Researcher: The target is a Yippee-like protein from green plants, a member of a conserved eukaryotic family with a putative zinc-binding fold, and the stretch used here may be only one domain of it. The binder is a nanobody. Both are numbered sequentially along the chain shown, so antibody numbering schemes don't apply.

Target sequence: MGRLFIEYLEGRVYCCAGCHQHIAPHSKLISRQFHSKAGRAYLFGDVVNVALGPEEERLMTTGAHVVRDVTCSRCLKALGWRYERAHEPSQRYKEGKTILERVNVVVVHTAASDGARPPRSGYAIGGDDDSSDDECPV

Starting nanobody: QVQLQESGGGLVQAGGSLRLSCAASGSVIGLGELTWYRQAPGKQREWVATMVTRKLAHYASSVEGRFTLSRDNAKNTVYLQMNSLKPEDTAVYYCNLNYGMKSYWGQGTQVTVSS

Backbone model:
Amino acid sequence: MGRLFIEYLEGRVYCCAGCHQHIAPHSKLISRQFHSKAGRAYLFGDVVNVALGPEEERLMTTGAHVVRDVTCSRCLKALGWRYERAHEPSQRYKEGKTILERVNVVVVHTAASDGARPPRSGYAIGGDDDSSDDECPV
Amino acid sequence: QVQLQESGGGLVQAGGSLRLSCAASGSVIGLGELTWYRQAPGKQREWVATMVTRKLAHYASSVEGRFTLSRDNAKNTVYLQMNSLKPEDTAVYYCNLNYGMKSYWGQGTQVTVSS
Repeated sequence: MGRLFIEYLEGRVYCCAGCHQHIAPHSKLISRQFHSKAGRAYLFGDVVNVALGPEEERLMTTGAHVVRDVTCSRCLKALGWRYERAHEPSQRYKEGKTILERVNVVVVHTAASDGARPPRSGYAIGGDDDSSDDECPV
Repeated sequence: QVQLQESGGGLVQAGGSLRLSCAASGSVIGLGELTWYRQAPGKQREWVATMVTRKLAHYASSVEGRFTLSRDNAKNTVYLQMNSLKPEDTAVYYCNLNYGMKSYWGQGTQVTVSS
């Protein structure tokens, strides 16, 4: 088996908490307002450097979905899931998008590429600059 | 613990406008996912629009371009601005809030669009 292609991301990057592999750039973050049983969750438009599990039907507070588990391609840590289909019309906006659970990621700033200093809240691993009291279930 | 109150319904001529409100009170801090549904007599409840975040809203194709969601965070209220109303928009409109791991419903507000 050959090596998987590994994408390097620049700027504010969400990384695997287990091995710091790059998973998603902040620019693909749709919302930090989600919650799962594991706590805060982030909805991303796209992620990289992951492996997808098989399609599974999963019943959530918001209705039935077909999802695929998302794991880090390097260290195999479970990170979240990708929505493949939503049975409820109100939930179809999630299709093709990925939940990353906050406990499974850390935020890293790649200072050499963007020249940015770490923000004052840059030490809040998985905490970041959440400015909302909203609480959306996955 | 959470109560939802819809308001703003009424009678309006075709082509007119109404603004519905869904105010959340009780044990909420902020809002979750707030959805408007509607149900006409003898029909199944249908999805109208969902506000997921301050900036992310999604609409049924039958209302897109005519209806707009907005929110007032200070009042924990989501508004549904309904423009270019048609007789087929006549229904009881319900708001639903998914907050935390629970789902809450209001009692509904009647919208009647006459020709």

Where on the target does the nanobody sit?

Modeller: On a surface built from three pieces: a short helical stretch from P89 to Y93, loops around I30 to K37 and T61 to T62, and the chain's tail from S132 to P137, which includes D133, D134 and E135. In the starting design, CDR1 and CDR3 of the binder meet the tail, while CDR2 lies over F34 and Y93. Framework residue W47 covers P89 and S90, and framework R71 forms a salt bridge with D134. Structures and outcomes alike are computed, so read every effect on binding as a model's prediction, never as a measurement.

Researcher: The first step is I29->R in CDR1. I29 rests against the target's D133. Tighter, looser, or the same?

Modeller: Tighter, by prediction, so R29 joins the running best. The modelled contact is still packing against D133. The likely gain is charge: arginine is positive and D133 negative, whereas isoleucine offers only a greasy surface.

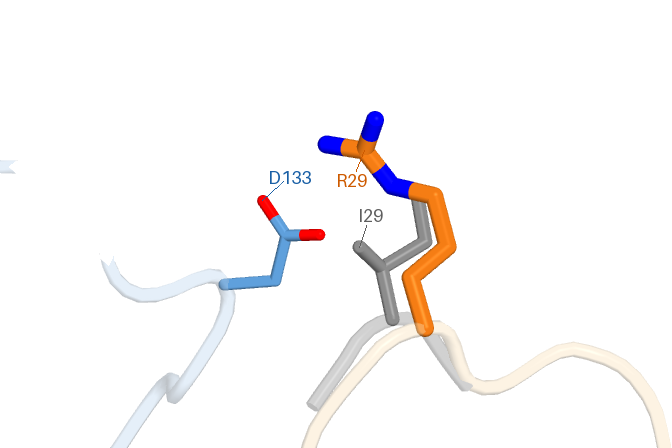
Close-up of I29->R beside the target's D133, with the old side chain in gray, the new one in orange and the target residue in blue. These views use one predicted model apiece and draw its polar contacts as dashes; the description keeps to bonds found in a majority of the models.

Researcher: Next, L56->P/N98->S. L56, in CDR2, packs against the target's Y93; N98, in CDR3, packs against P137. Should this pair be avoided?

Modeller: Yes; predicted binding drops sharply, and the running best stands. The model finds no trustworthy placement for the variant, so there are no new contacts to read. Proline stiffens a backbone and serine is smaller than asparagine, but the pair can't show which change matters.

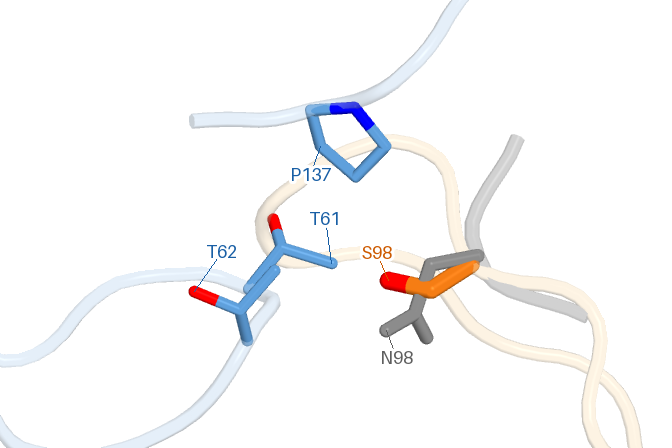
N98->S laid onto the earlier design's pose, near the target's T61, T62 and P137.

Researcher: Then R54->K/G100->P. R54, in CDR2, has a salt bridge with the target's D129, and G100, in CDR3, pairs backbone to backbone with E135. Does the double substitution impair binding?

Modeller: No; predicted binding is about level, so the running best is unchanged. K54 makes no lasting contact with the target. P100 packs on H35 and E135, and its backbone hydrogen-bonds to T61. Elsewhere R29 gains a salt bridge with E135, while E33 loses its bond to Y93, Y37 its bond to S90, and Y99 its packing on E135. Gains and losses may simply offset each other.

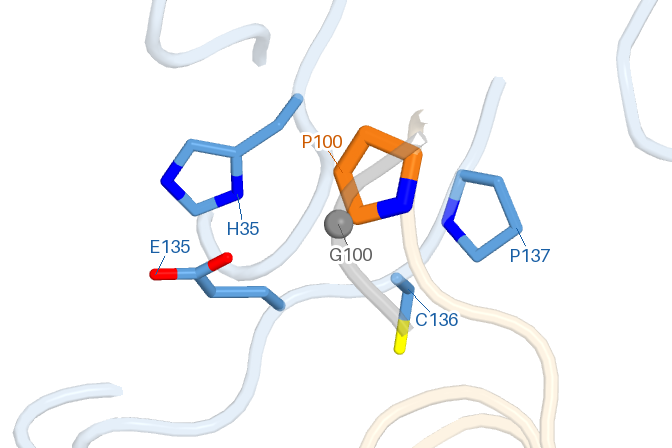
Close-up of G100->P with the target's H35, E135, C136 and P137.

Researcher: G30->H, in CDR1. The glycine only grazes the target's D133 and D134. Keep or toss?

Modeller: Toss; binding is predicted to worsen. H30 does pick up a hydrogen bond and packing with D133. But R29 no longer packs on D133, and L31 loses its backbone bonds to D134 and E135. A plausible reading is that the added bulk disturbs its neighbours, costing more than the new contact returns.

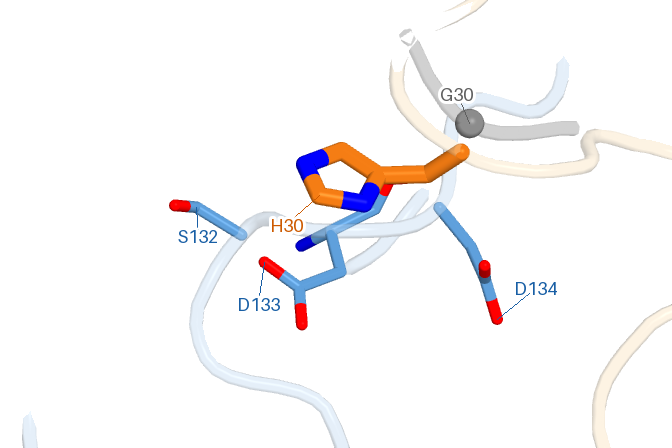
Close-up of G30->H near the target's S132, D133 and D134.

Researcher: R29->I/K55->R. This puts isoleucine back at 29, where arginine packs on D133, and also changes CDR2's K55, whose side chain hydrogen-bonds to the backbone of the target's G127. Would the variant hurt the binder's grip?

Modeller: Yes, the prediction is weaker binding, and R29 and K55 both stay. I29 still packs on D133, and R55 forms a salt bridge with D129, while Y37 loses its bond to S90. Losing the positive charge at 29 could account for the drop, though the pair doesn't prove it.

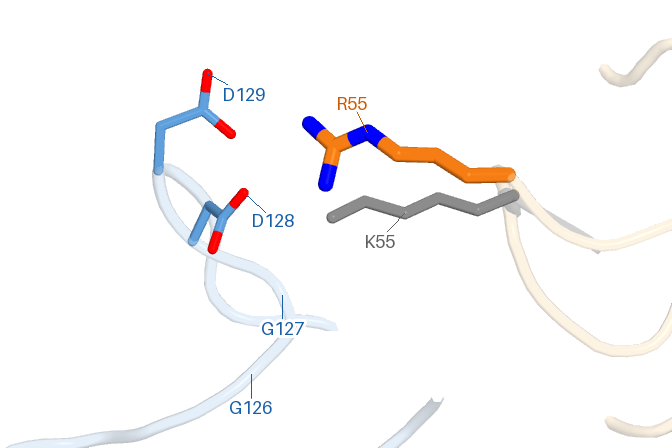
Close-up of K55->R near the target's G126, G127, D128 and D129.

Researcher: Two neighbours in CDR3 now, N98->F/Y99->L. N98 packs on the target's P137 and Y99 on E135. Give a verdict: tighter, looser, or the same?

Modeller: Looser, and by a wide margin in the prediction; the running best holds. No reliable pose emerges. Both changes replace a side chain that can hydrogen-bond with a purely greasy one, which may suit this polar edge poorly, but their effects can't be separated.

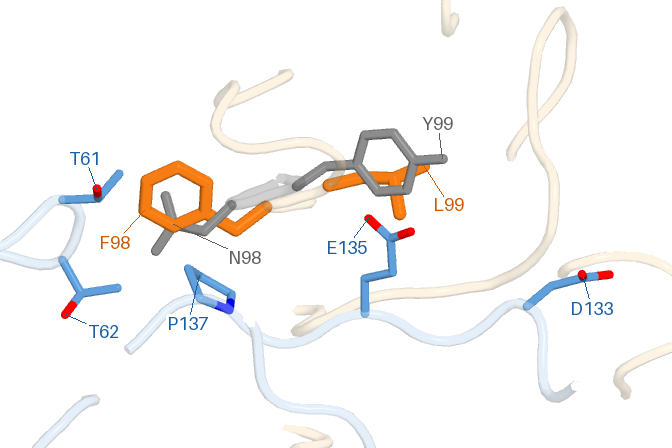
Close-up of N98->F/Y99->L around the target's T61, T62, D133, E135 and P137.

Researcher: E33->D/T53->A. E33, in CDR1, hydrogen-bonds to the target's Q91 and Y93 and packs on C136. T53, in CDR2, barely reaches S31. Should this one be avoided?

Modeller: No; it is predicted to improve binding, so D33 and A53 join R29 in the running best. D33 keeps the bond to Q91 but not the contacts with Y93 and C136. A53 packs on Q33, R54 gains a hydrogen bond to S132, and N98 now also packs on T62. Y37 loses its bond to S90. The shorter acid and smaller CDR2 side chain may let the loops settle closer, but credit belongs to the pair.

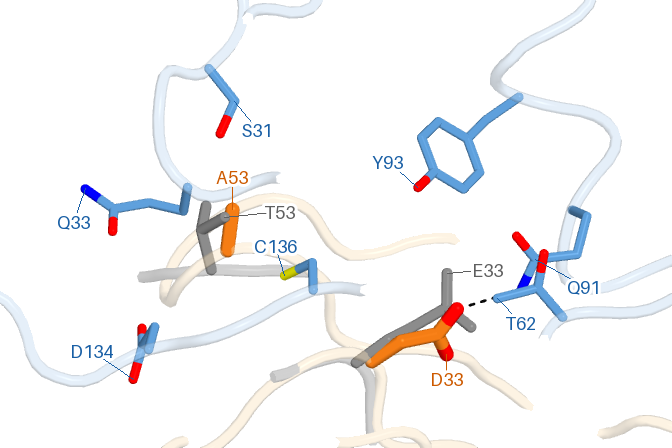
Close-up of E33->D/T53->A with the target's S31, Q33, T62, Q91, Y93, D134 and C136.

Researcher: From there, L31->H/R54->Y. L31, in CDR1, holds D134 and E135 through its backbone. R54 now has a hydrogen bond to S132 and a salt bridge with D134. Does the change impair binding to the target?

Modeller: Yes, severely, according to the prediction, and the running best stays put. The variant has no dependable pose. Tyrosine lacks the positive charge that R54 sets against D134, a likely part of the loss, though the histidine at 31 may contribute too.

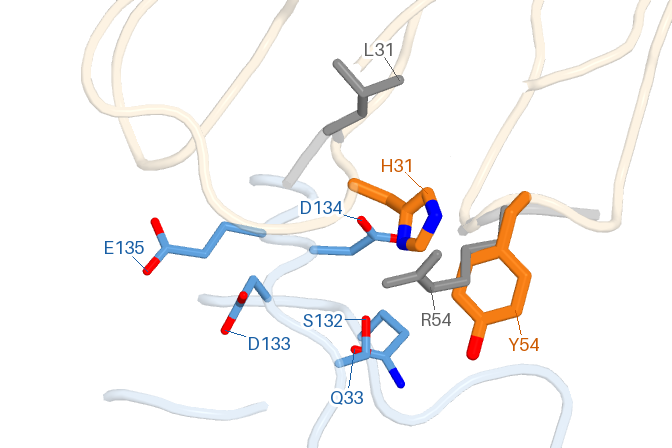
L31->H/R54->Y laid onto the earlier design's pose, near the target's Q33, S132, D133, D134 and E135.

Researcher: R29->I again, this time alone. R29 now both packs on D133 and forms a salt bridge with it. Keep or toss?

Modeller: Toss; predicted binding falls a long way, and the modelled pose can't be trusted. With nothing else changed, the loss belongs to this position. It mirrors the first step: isoleucine can't supply the charge that answers D133.

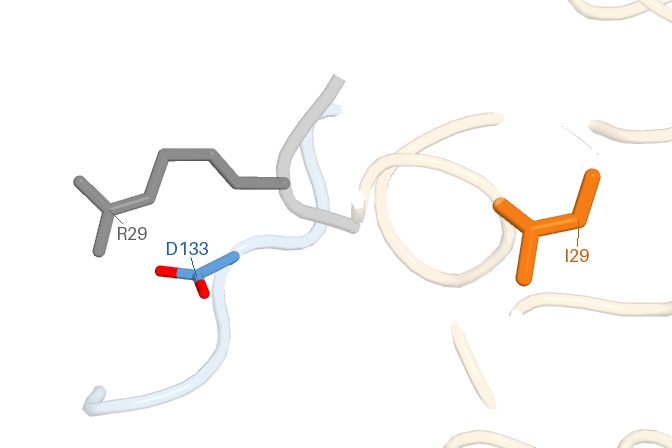
R29->I laid onto the earlier design's pose, beside the target's D133.

Researcher: R29->I/Y99->M: the same reversal, plus methionine for the CDR3 tyrosine that packs on E135. Would this variant hurt the binder's grip?

Modeller: Yes, it is expected to weaken binding greatly, again without a credible pose. Since R29->I alone already does that, this step says little about methionine at 99. The running best keeps R29 and Y99.

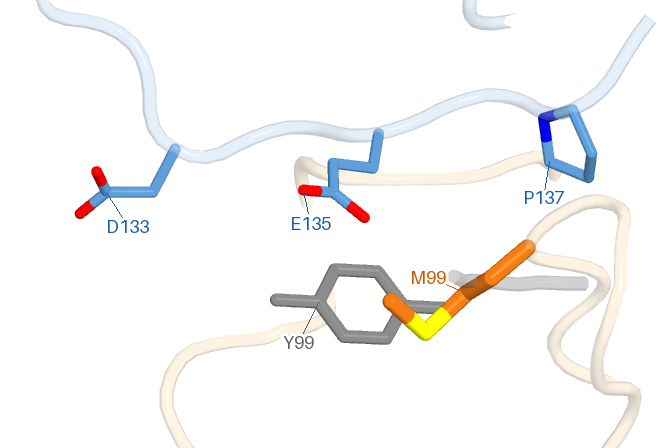
Y99->M laid onto the earlier design's pose, near the target's D133, E135 and P137.

Researcher: Y99->H, on its own. The tyrosine packs on the target's E135. Tighter, looser, or the same?

Modeller: Looser, by prediction, so Y99 remains. H99 still packs on E135, so the listed contacts don't explain the drop. Histidine's ring is smaller, and it may simply cover less of the target.

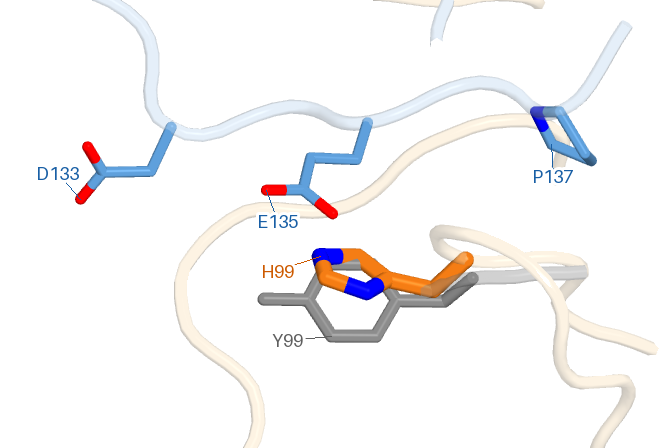
Close-up of Y99->H near the target's D133, E135 and P137.

Researcher: G30->W/G32->L, both in CDR1. G30 brushes D133 and D134; G32 brushes E135 and C136. Should these be avoided?

Modeller: Yes; binding is predicted to drop steeply, and both glycines stay. No pose is firm enough to interpret. Two large side chains replace two glycines close to the tail, so crowding is the natural suspicion, with the blame unassigned between them.

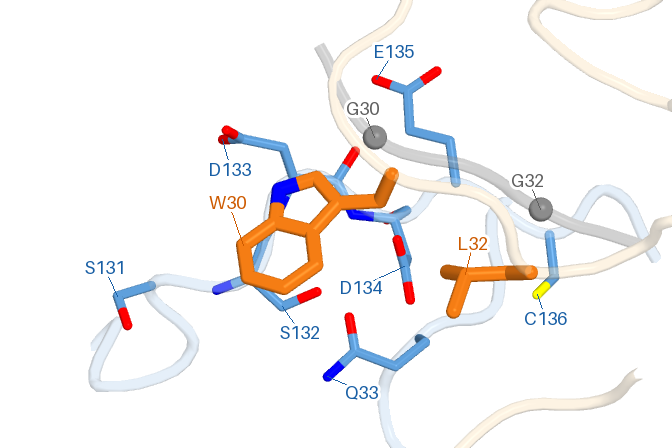
G30->W/G32->L laid onto the earlier design's pose, near target residues from Q33 and from S131 to C136.

Researcher: D33->R/K102->S. D33 hydrogen-bonds to the target's Q91, and K102, in CDR3, just grazes T61. Does this impair binding?

Modeller: Yes, heavily, in the model's estimate; the running best is untouched. The new side chains have no reliable placement. Arginine is much longer than aspartate and opposite in charge, so position 33 is the likelier source, but the serine isn't cleared.

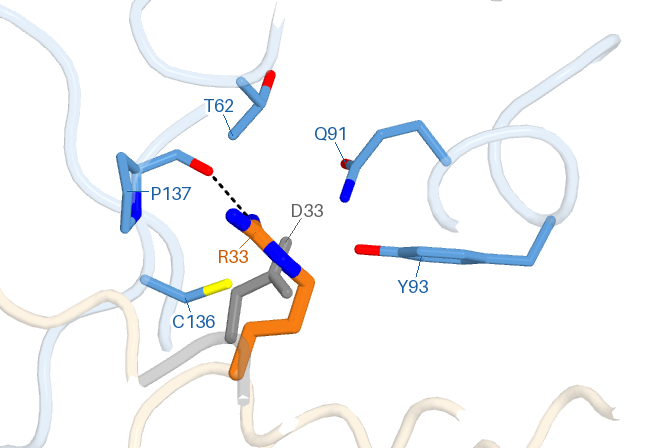
Close-up of D33->R near the target's T62, Q91, Y93, C136 and P137.

Researcher: L31->M/D33->P. L31 bonds to D134 and E135 through its backbone, and D33 bonds to Q91. Keep or toss?

Modeller: Toss; the prediction is far weaker binding. The binder shifts on the target. M31 only skims Q33, and P33 packs on Y93 and C136. V52 loses F34, A53 loses Q33, and R54 loses S132. Proline's side chain can't hydrogen-bond as aspartate's does, which may be part of the cause.

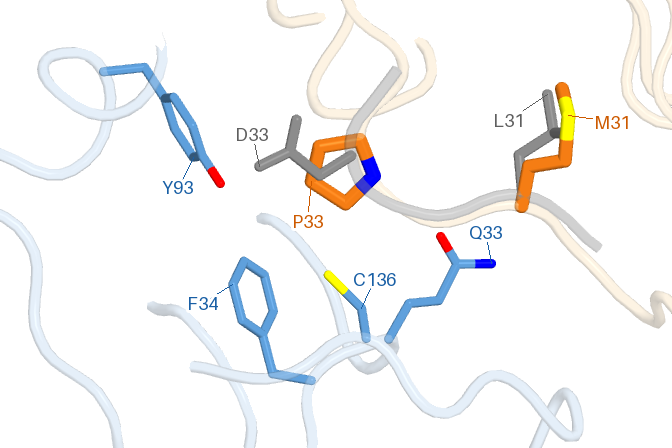
L31->M/D33->P with the old binder laid onto the new pose, near the target's Q33, F34, Y93 and C136.

Researcher: N98->Y alone. N98 packs on the target's T62 and P137. Would it hurt the grip?

Modeller: Yes, predicted binding weakens greatly, with no pose to rely on, so N98 stays. Tyrosine keeps some polarity but is far bulkier than asparagine, so lack of room is a reasonable inference, and it would fit the earlier phenylalanine pair as well.

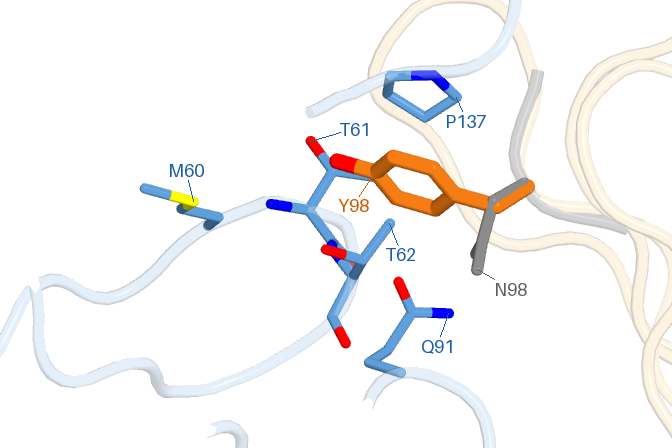
N98->Y laid onto the earlier design's pose, near the target's M60, T61, T62, Q91 and P137.

Researcher: H58->F, in CDR2. H58 hydrogen-bonds to the backbone of S90 and packs on S90 and Y93. Tighter, looser, or the same?

Modeller: About the same, by prediction, so the running best keeps H58. F58 still packs on Y93 but gives up S90. M101 gains packing on K37, and L56 loses I30. Retaining an aromatic ring against Y93 may make up for the missing bond.

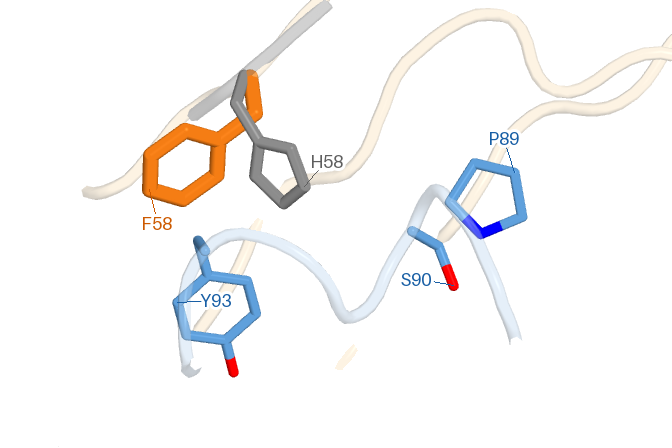
Close-up of H58->F with the target's P89, S90 and Y93.

Researcher: L56->Y, also in CDR2. L56 packs on the target's I30. Should it be avoided?

Modeller: Yes; binding is predicted to drop, and L56 stays. Y56 still packs on I30 and even adds a hydrogen bond to its backbone, so the contacts don't explain the loss. Tyrosine's extra size may carry a cost they don't show.

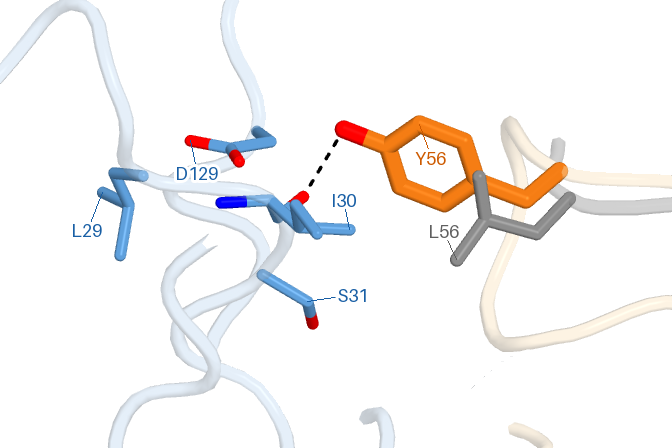
Close-up of L56->Y near the target's L29, I30, S31 and D129.

Researcher: Which design stands at the end?

Modeller: The one carrying I29->R, E33->D and T53->A. It is predicted to bind far better than the starting nanobody, with moderate confidence in the modelled interface.

Final design: QVQLQESGGGLVQAGGSLRLSCAASGSVRGLGDLTWYRQAPGKQREWVATMVARKLAHYASSVEGRFTLSRDNAKNTVYLQMNSLKPEDTAVYYCNLNYGMKSYWGQGTQVTVSS

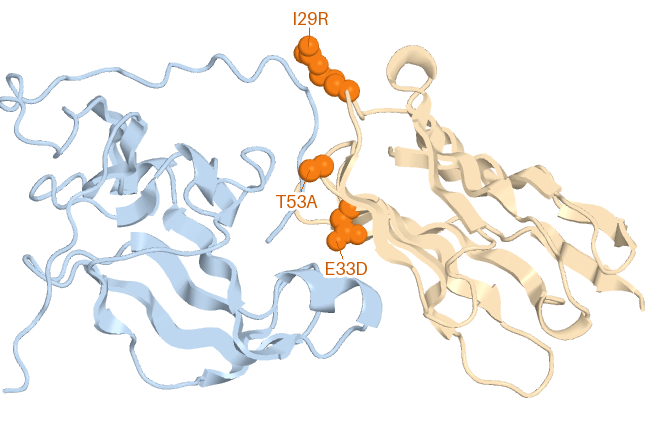
The whole final complex, target in pale blue and binder in pale orange, with the side chains that differ from the start shown as orange spheres.

Researcher: So what does this target want from a binder?

Modeller: The predictions favor positive charge facing the acidic tail. Arginine at 29, against D133, has the clearest support, because exchanges in both directions were tried alone. R54 and R71 also pair with D134; tyrosine at 54 fared badly, but only alongside a change at 31, and lysine there was tolerated alongside G100->P.

Next to that charge, CDR1 should stay slim. Histidine at 30 cost binding by itself, and L31 matters through its backbone bonds to D134 and E135. At 33, a short acid that reaches Q91 looks best, though its gain came together with alanine at 53, and arginine and proline there were tested only in pairs.

In CDR3, the predictions favor a compact, polar asparagine at 98, with tyrosine clearly too much, and a tyrosine at 99 over histidine. In CDR2, leucine at 56 does better than tyrosine, while 58 accepts either histidine or phenylalanine against Y93. Above all, avoid removing the charge at 29 or adding bulk at 30 or 98. A new contact alone is no guarantee: histidine at 30 and tyrosine at 56 each gained a hydrogen bond and were still predicted to bind less well.